# Tuning a minibinder against a RidA family protein

The binder covers a surface of loops and helix on a RidA family protein from Propionibacteriaceae. One loop presents a proline and a tyrosine, a helical stretch mixes nonpolar and polar side chains with an arginine, and the loop after it offers leucines.

Target sequence: MAVQRINPASLEQSPYYSQATLVPPGASMLYIGGQNAVTAAGAWIGLGDEAAQTAQAMKNVMACLEAVGAGVADLVSLEIKVVEGVDLALCQRAASGYLDLNSLPLISVSIVEQLARRGALVEISAVAAVIDPSDAAWLGRGTADDSAML

Starting binder, 94 residues: SIRETARFYAKNNKFSSAAELRERIEERLAEAPEDSRKDIETLLEYAREYEAGEISAEELLYFGGFIAGILGPFEEDREVAREFLNFAGAEILQ

Here is the predicted structure of the unmutated complex.
């Protein structure tokens, strides 16, 4: 059973996000912390470029999903913070390349004066519901590929 | 689903082509106040990209939906955005 997208007819309709998501019983909830456009080595991608930073932040969200065997369709919500002055449409368009347009999460966008990580134009956090996580890899987390704890 | 969303919008579509949508947006842009000009220009860009085959009808609907969600208070802008979404919905169902 998958995350259900709920769009009551009594609310304003939107083609670009769901009004609510309903998680089935038995799901594990994955909370993804704020992602900036930095690589594993700490190098910036796209300094001064909100579209490139958005794409990289979404790649980092995808990496978190992949670590637990989840995919984009498992997303419950995205929270996107951008600094004042960036082009919101460019950010949204860059993010959409990493979404399933048939199974959109909740999406919240906030404009902030500044993000704590210097150089950050964009920060993306997310929540996912993982319904059939990898069994032994999940239970033996940190040991699945380099451990025989099964 | 995207197809249910498309059906919701498509039933009010007035346009038979991407060119008609583009012309409607150009009409609004000529009169748009400064505060909303960038948003209307963005809708025009999407309509042009769709007309050129650079984006899909699904992308047209989703990109336009974001702009519709951030538009300011002017009813004329909201009307153009609604007409945009109605056309995009109809294009998805073709």
């Amino acid at each position: 059973m998958a995350v259900q997208r709920i769009n009551p007819a009594s609310l304003e309709q939107s083609p670009y996000y769901s009004q609510a998501t309903l998680v089935p019983p038995g799901a594990s909830m994955l909370y993804i912390g704020g992602q900036n456009a930095v690589t594993a080595a700490g190098a910036w991608i796209g300094l001064g470029d909100e579209a490139a930073q958005t794409a990289q932040a979404m790649k980092n969200v995808m990496a978190c999903l992949e670590a637990v065997g989840a995919g984009v369709a498992d997303l419950v919500s995205l929270e996107i913070k951008v600094v004042e002055g960036v082009d919101l449409a460019l950010c949204q368009r860059a993010a959409s390349g990493y979404l399933d347009l048939n199974s959109l999460p909740l999406i919240s966008v906030s404009i902030v004066e500044q993000l704590a990580r210097r150089g950050a134009l964009v920060e993306i956090s997310a929540v996912a519901a993982v319904i059939d996580p990898s069994d032994a890899a999940w239970l033996g987390r940190g040991t699945a590929d380099d451990s025989a704890m099964l | 689903s995207i197809r249910e969303t498309a059906r919701f919008y498509a039933k009010n579509n007035k346009f038979s082509s991407a060119a008609e949508l583009r012309e409607r947006i150009e009409e609004r842009l000529a009169e748009a106040p400064e505060d909303s000009r960038k948003d209307i220009e963005t809708l025009l860009e999407y309509a042009r990209e769709y007309e050129a085959g650079e984006i899909s009808a699904e992308e047209l609907l989703y990109f336009g939906g974001f702009i519709a969600g951030i538009l300011g208070p002017f009813e004329e802008d909201r009307e153009v955005a609604r007409e945009f979404l109605n056309f995009a919905g109809a294009e998805i169902l073709q």

All structures and binding changes here come from computation on predicted interfaces, not from measurement.

At the start, binder T5, Y9, L61 and L85 gather around target P15. On binder helix 4, Y62, F63 and F66 span target Y16 and the region from L88 to L104. On helix 3, K38 and E49 form salt bridges with target D87 and R93, respectively. Mutations are always in the binder, and each design is compared with its parent, the best design so far.

## Design 1: F63Q, F66Y

F63Q with F66Y is computed to be unfavorable. Q63 still lies against target R93 and adds a hydrogen bond to target S96, while Y66 keeps the phenylalanine's neighbors, target Y16, L88, A89 and Q92. The contacts alone don't explain the loss, though stripping water from the new polar groups may cost more than the bond repays. The starting binder remains the parent.

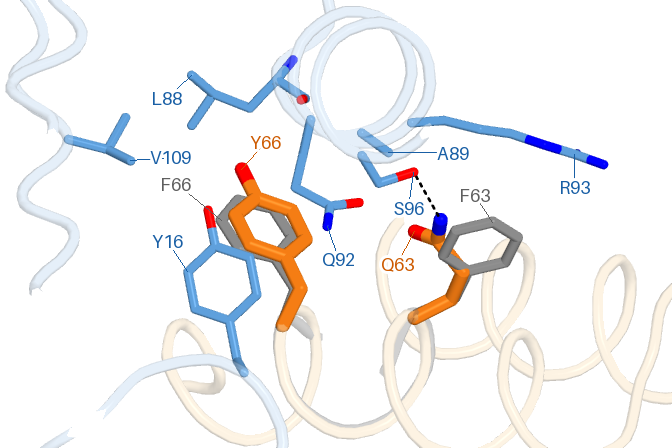
F66Y and F63Q, with old side chains in gray, new ones in orange and target residues, including Y16, Q92, R93 and S96, in blue. These views use one predicted model apiece and draw its polar contacts as dashes; the text follows the consensus of the predictions, so the two can differ.

## Design 2: T5N, L61F, Y62Q

With T5N, L61F and Y62Q, the modelled interface improves. N5, on helix 1, trades contact with target P15 for a hydrogen bond to the backbone of target S14. F61 stays against target P15, and aromatic faces often suit proline rings. Q62 retains target Y16 and L101 and exchanges L104 for S96, while binder I2 stops resting against target N102. Any of the mutations could supply the gain, and all three carry forward.

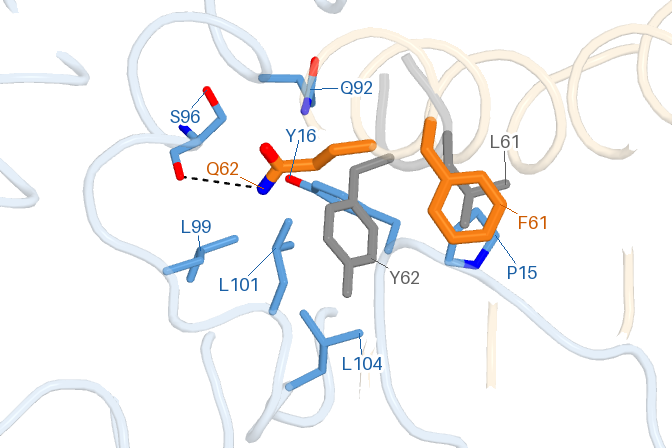
Y62Q and L61F beside target P15, Y16, S96, L101 and L104.

## Design 3: F61N, L85Q

F61N and L85Q make predicted binding much weaker. N61 still meets target P15, but Q85, on helix 5, only grazes it. Binder N5 also loses its hydrogen bond, Y9 leaves target P15, and Q62 leaves target S96. Amides are probably poor replacements for the nonpolar cover around the proline, and the parent is kept.

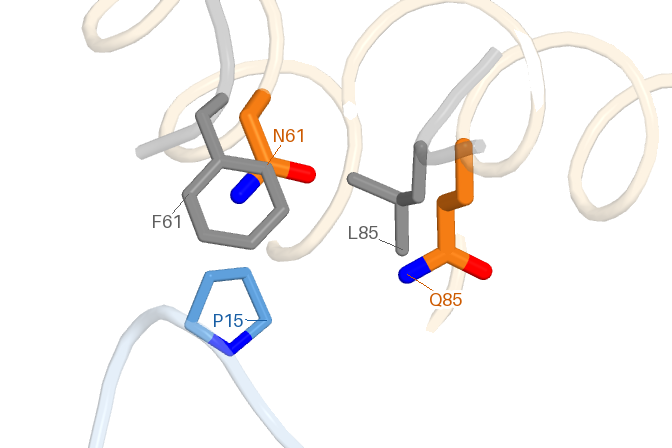
F61N and L85Q around target P15.

## Design 4: F61N, Q62M, F66V

The combination of F61N, Q62M and F66V is predicted to be strongly deleterious. The binder cannot be placed reliably, so there are no new contacts to read. In the parent, these helix 4 positions cover target P15, Y16, L88, Q92, S96 and L101, and removing two rings plausibly takes away too much of that cover.

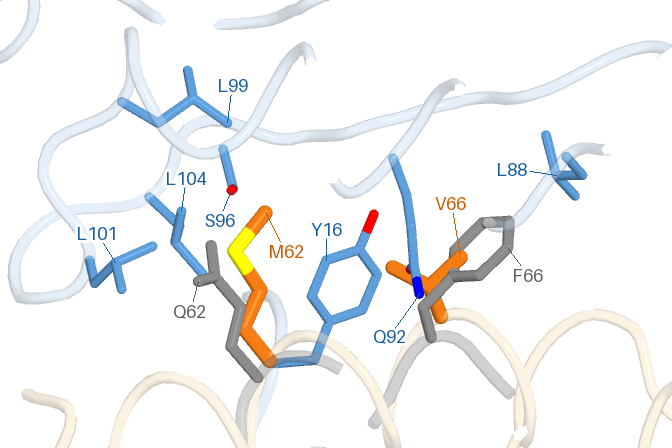
Q62M and F66V with target Y16, L88, Q92, S96 and L101.

## Design 5: E45V, Y46V, E49V

A binder carrying E45V, Y46V and E49V is far less likely to bind, by the model. Its position on the target is uncertain. The parent's E45 and Y46 only skim the surface, but E49 pairs with target R93, which valine cannot do. Three β-branched residues may also destabilize helix 3.

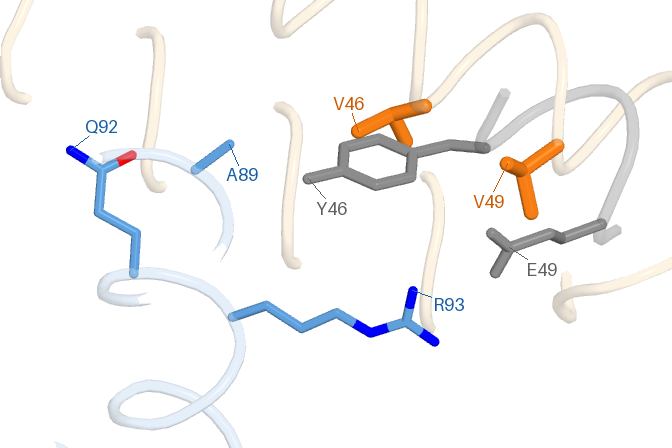
Y46V and E49V with target A89, Q92 and R93.

## Design 6: F63Y, F66N

F63Y together with F66N is computed to be highly unfavorable. No dependable bound arrangement emerges. In the parent, F63 lies against target R93 and S96, and F66 against target Y16, L88 and Q92. A small amide seems ill suited to the latter patch, although this comparison cannot separate the two mutations.

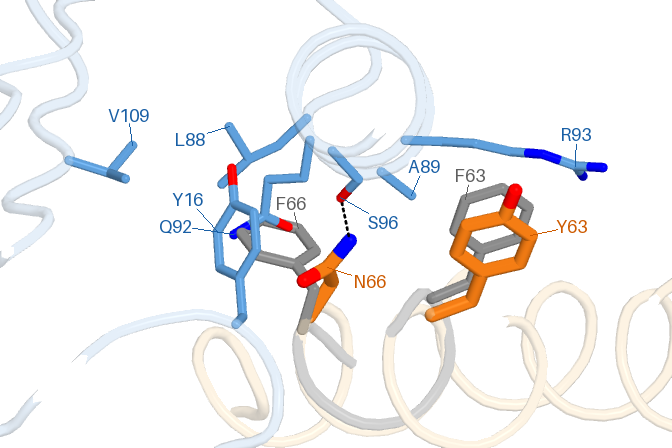
F66N and F63Y with target Y16, L88, Q92, R93 and S96.

## Design 7: I2L, Y9F

I2L and Y9F give stronger predicted binding. Both sit on helix 1. L2, like the isoleucine, touches target L101 and hydrogen-bonds through its backbone to target N102. F9 stays against target Q13 and P15 but gives up the tyrosine's hydrogen bond to the Q13 backbone. That bond may be worth little in competition with water, but the contacts show no clear source for the gain. This design becomes the parent.

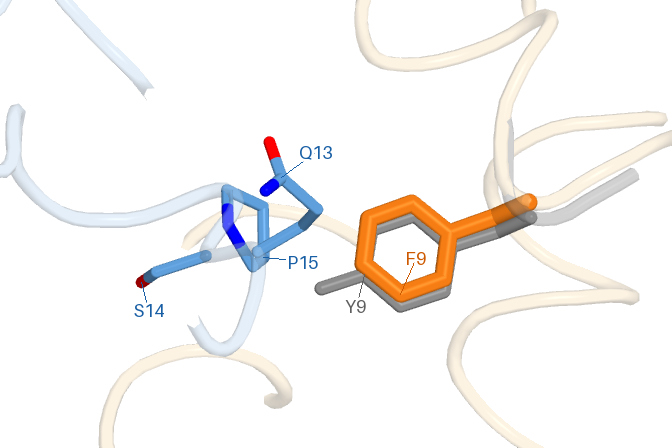
Y9F next to target Q13, S14 and P15.

## Design 8: L2Y, Q62S, F63N

With L2Y, Q62S and F63N, the modelled interface deteriorates sharply. In this parent, Q62 contacts target S96 and L101 and hydrogen-bonds to the S96 backbone, whereas the shorter serine scarcely reaches the surface. N63 bonds to target Q92 but abandons R93 and S96. Y2 adds contact with target N102, and binder Y46 with target R93, apparently too little to offset the losses on helix 4.

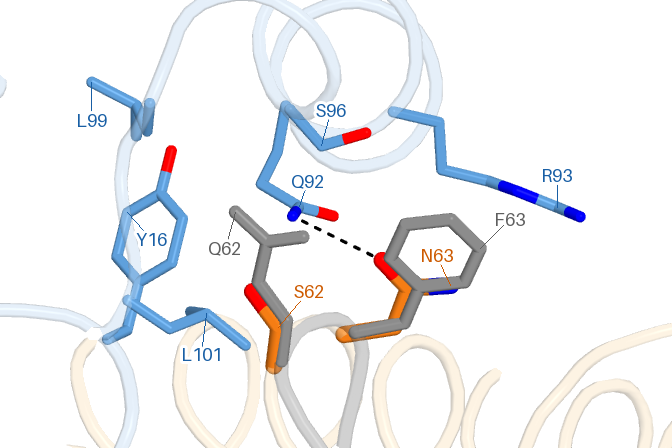
Q62S and F63N with target Q92, R93, S96 and L101.

## Design 9: F61W, Q62L, I67Y

Predicted binding is much weaker with F61W, Q62L and I67Y. W61 remains on target P15, and Y67 now settles against target A89. L62 loses the bond to target S96, touching target Y16 and L101 and bonding through its backbone to target Q92. Elsewhere, F9 loses target Q13 and F66 loses target L88, which suggests that the larger rings shift how the binder sits.

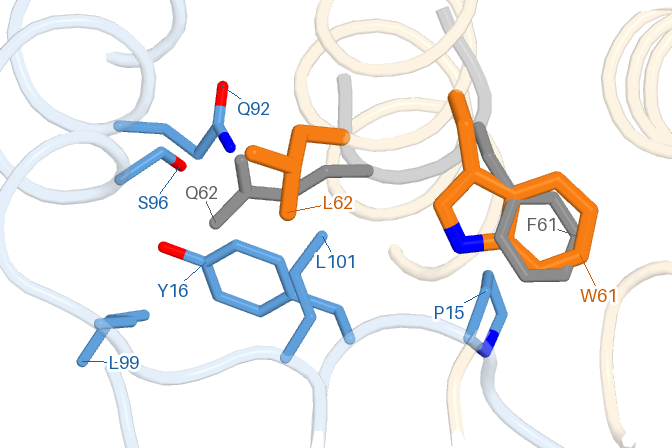
Q62L and F61W near target P15, Y16, Q92, S96 and L101.

## Design 10: E58A, A68E, G69H

The set E58A, A68E and G69H is predicted to be about neutral. Position 58 only brushes target L101 with either side chain. The other two helix 4 positions have no stable contact in the parent. Now H69 reaches target Y16 and Y17, while E68 brings a negative charge near target E12. Added contact and repulsion may cancel, and none of these mutations is kept.

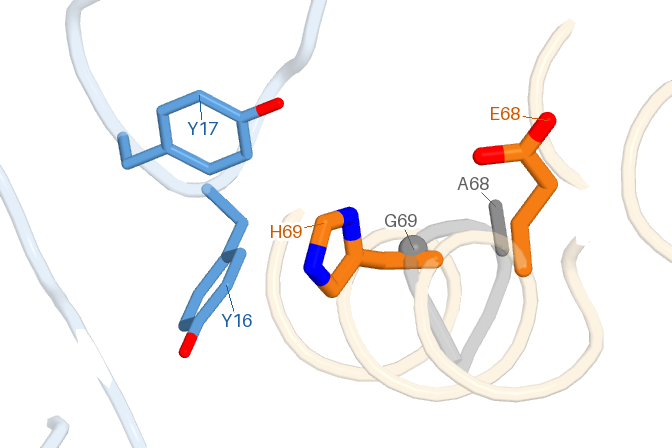
G69H and A68E with target Y16 and Y17.

## Design 11: L2I, E49M, F63Q

L2I, E49M and F63Q leave the binder much less likely to bind, by the model. I2 keeps the leucine's contacts. M49 lies against target R93 but cannot replace the salt bridge, and Q63 retains target R93 and bonds to target Q92 while losing S96. The arginine loses both a countercharge and an aromatic neighbor, a plausible reason for the drop.

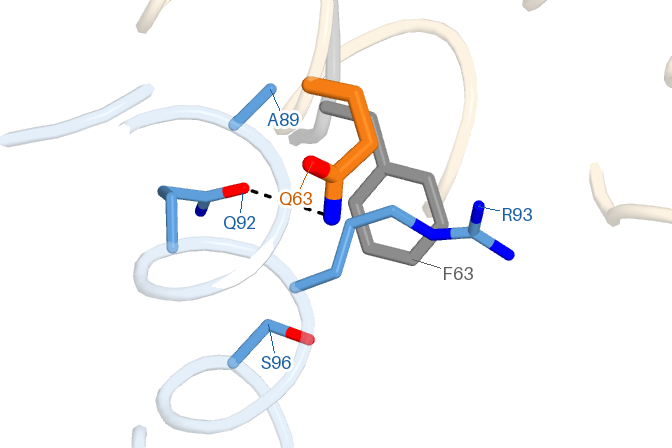
F63Q beside target A89, Q92, R93 and S96.

## Design 12: L2I, F9Y, F63Y

Together, L2I, F9Y and F63Y are predicted to be deleterious. I2 changes no contacts, Y9 regains its bond to the target Q13 backbone but loses P15, and Y63 keeps target R93 but loses S96. The first two mutations undo design 7, which could itself account for the result. This sequence differs from design 6 only in retaining F66, yet it has a defined interface, supporting a role for that ring.

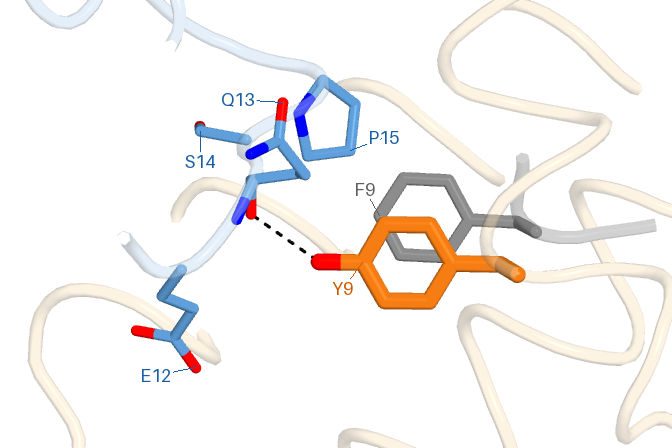
F9Y alongside target E12, Q13, S14 and P15.

## Design 13: F9A, K38E, E49I

Combining F9A, K38E and E49I is computed to be very unfavorable. The complex is too uncertain to interpret, so the clues come from the parent. Alanine removes the ring covering target Q13 and P15, E38 puts a like charge where lysine pairs with target D87, and I49 cannot form a salt bridge with target R93.

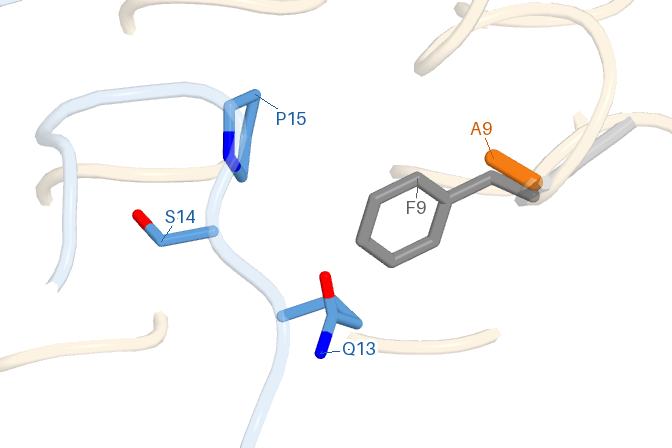
F9A, overlaid on the parent's pose, with target Q13, S14 and P15.

## Design 14: L2I, F8E, Q62L

The modelled interface deteriorates with L2I, F8E and Q62L. I2 still touches target L101 but here lacks the backbone bond to target N102. E8 loses the ring's contact with target Q13. L62 meets target Y16 and L101, but both it and binder F63 lose target S96. The cost may be spread across these sites, and design 7 stays the parent.

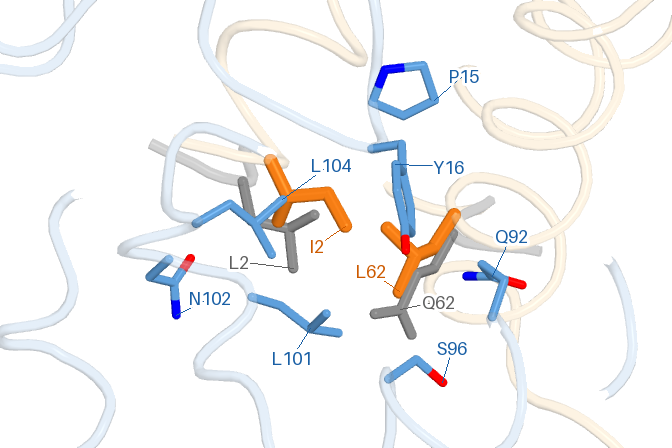
Q62L and L2I with target Y16, S96, L101 and N102.

## Design 15: F8Y, D35E, L85V

F8Y, D35E and L85V are predicted to be beneficial as a set. Y8 keeps a ring against target Q13, and V85 keeps a nonpolar contact with target P15. Position 35, on helix 3, makes no lasting contact before or after. These unchanged contacts don't explain the gain. All three mutations are kept.

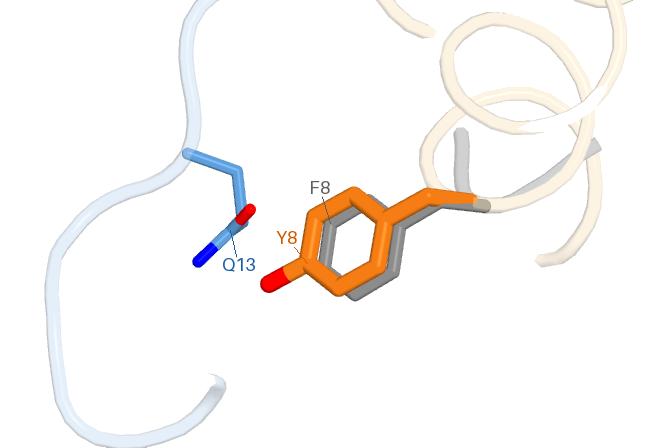
F8Y next to target Q13.

## The resulting binder

Design 15 is the best overall, with much stronger predicted binding than the start and a confidently modelled interface. It carries I2L, T5N, F8Y, Y9F, D35E, L61F, Y62Q and L85V.

Final sequence: SLRENARYFAKNNKFSSAAELRERIEERLAEAPEESRKDIETLLEYAREYEAGEISAEELFQFGGFIAGILGPFEEDREVAREFVNFAGAEILQ

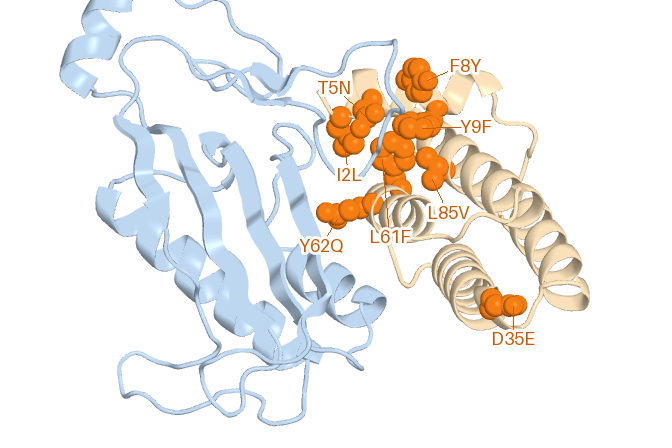
The whole final complex, with the target in pale blue, the binder in pale orange and side chains that differ from the start as orange spheres.

## What this target wants from a binder

Because the mutations come in groups, preferences at single positions are inferences. Around target P15, the predictions favor nonpolar cover from binder F9, F61 and V85. Nearby, they favor a ring at binder position 8 against target Q13, and N5 bonding to the target S14 backbone.

On helix 4, they favor F63 against target R93 and F66 against target Y16, L88, A89 and Q92. Every design replacing either ring fares worse, even with tyrosine. Glutamine appears to suit binder position 62, between target S96 and L101, and binder L2 also covers that leucine. The final model pairs binder K38, E49 and R78 with target D87, R93 and E12, respectively.

The predictions argue against surrounding the proline with polar side chains, removing the charges at binder positions 38 and 49, or trading the helix 4 phenylalanines for an extra hydrogen bond.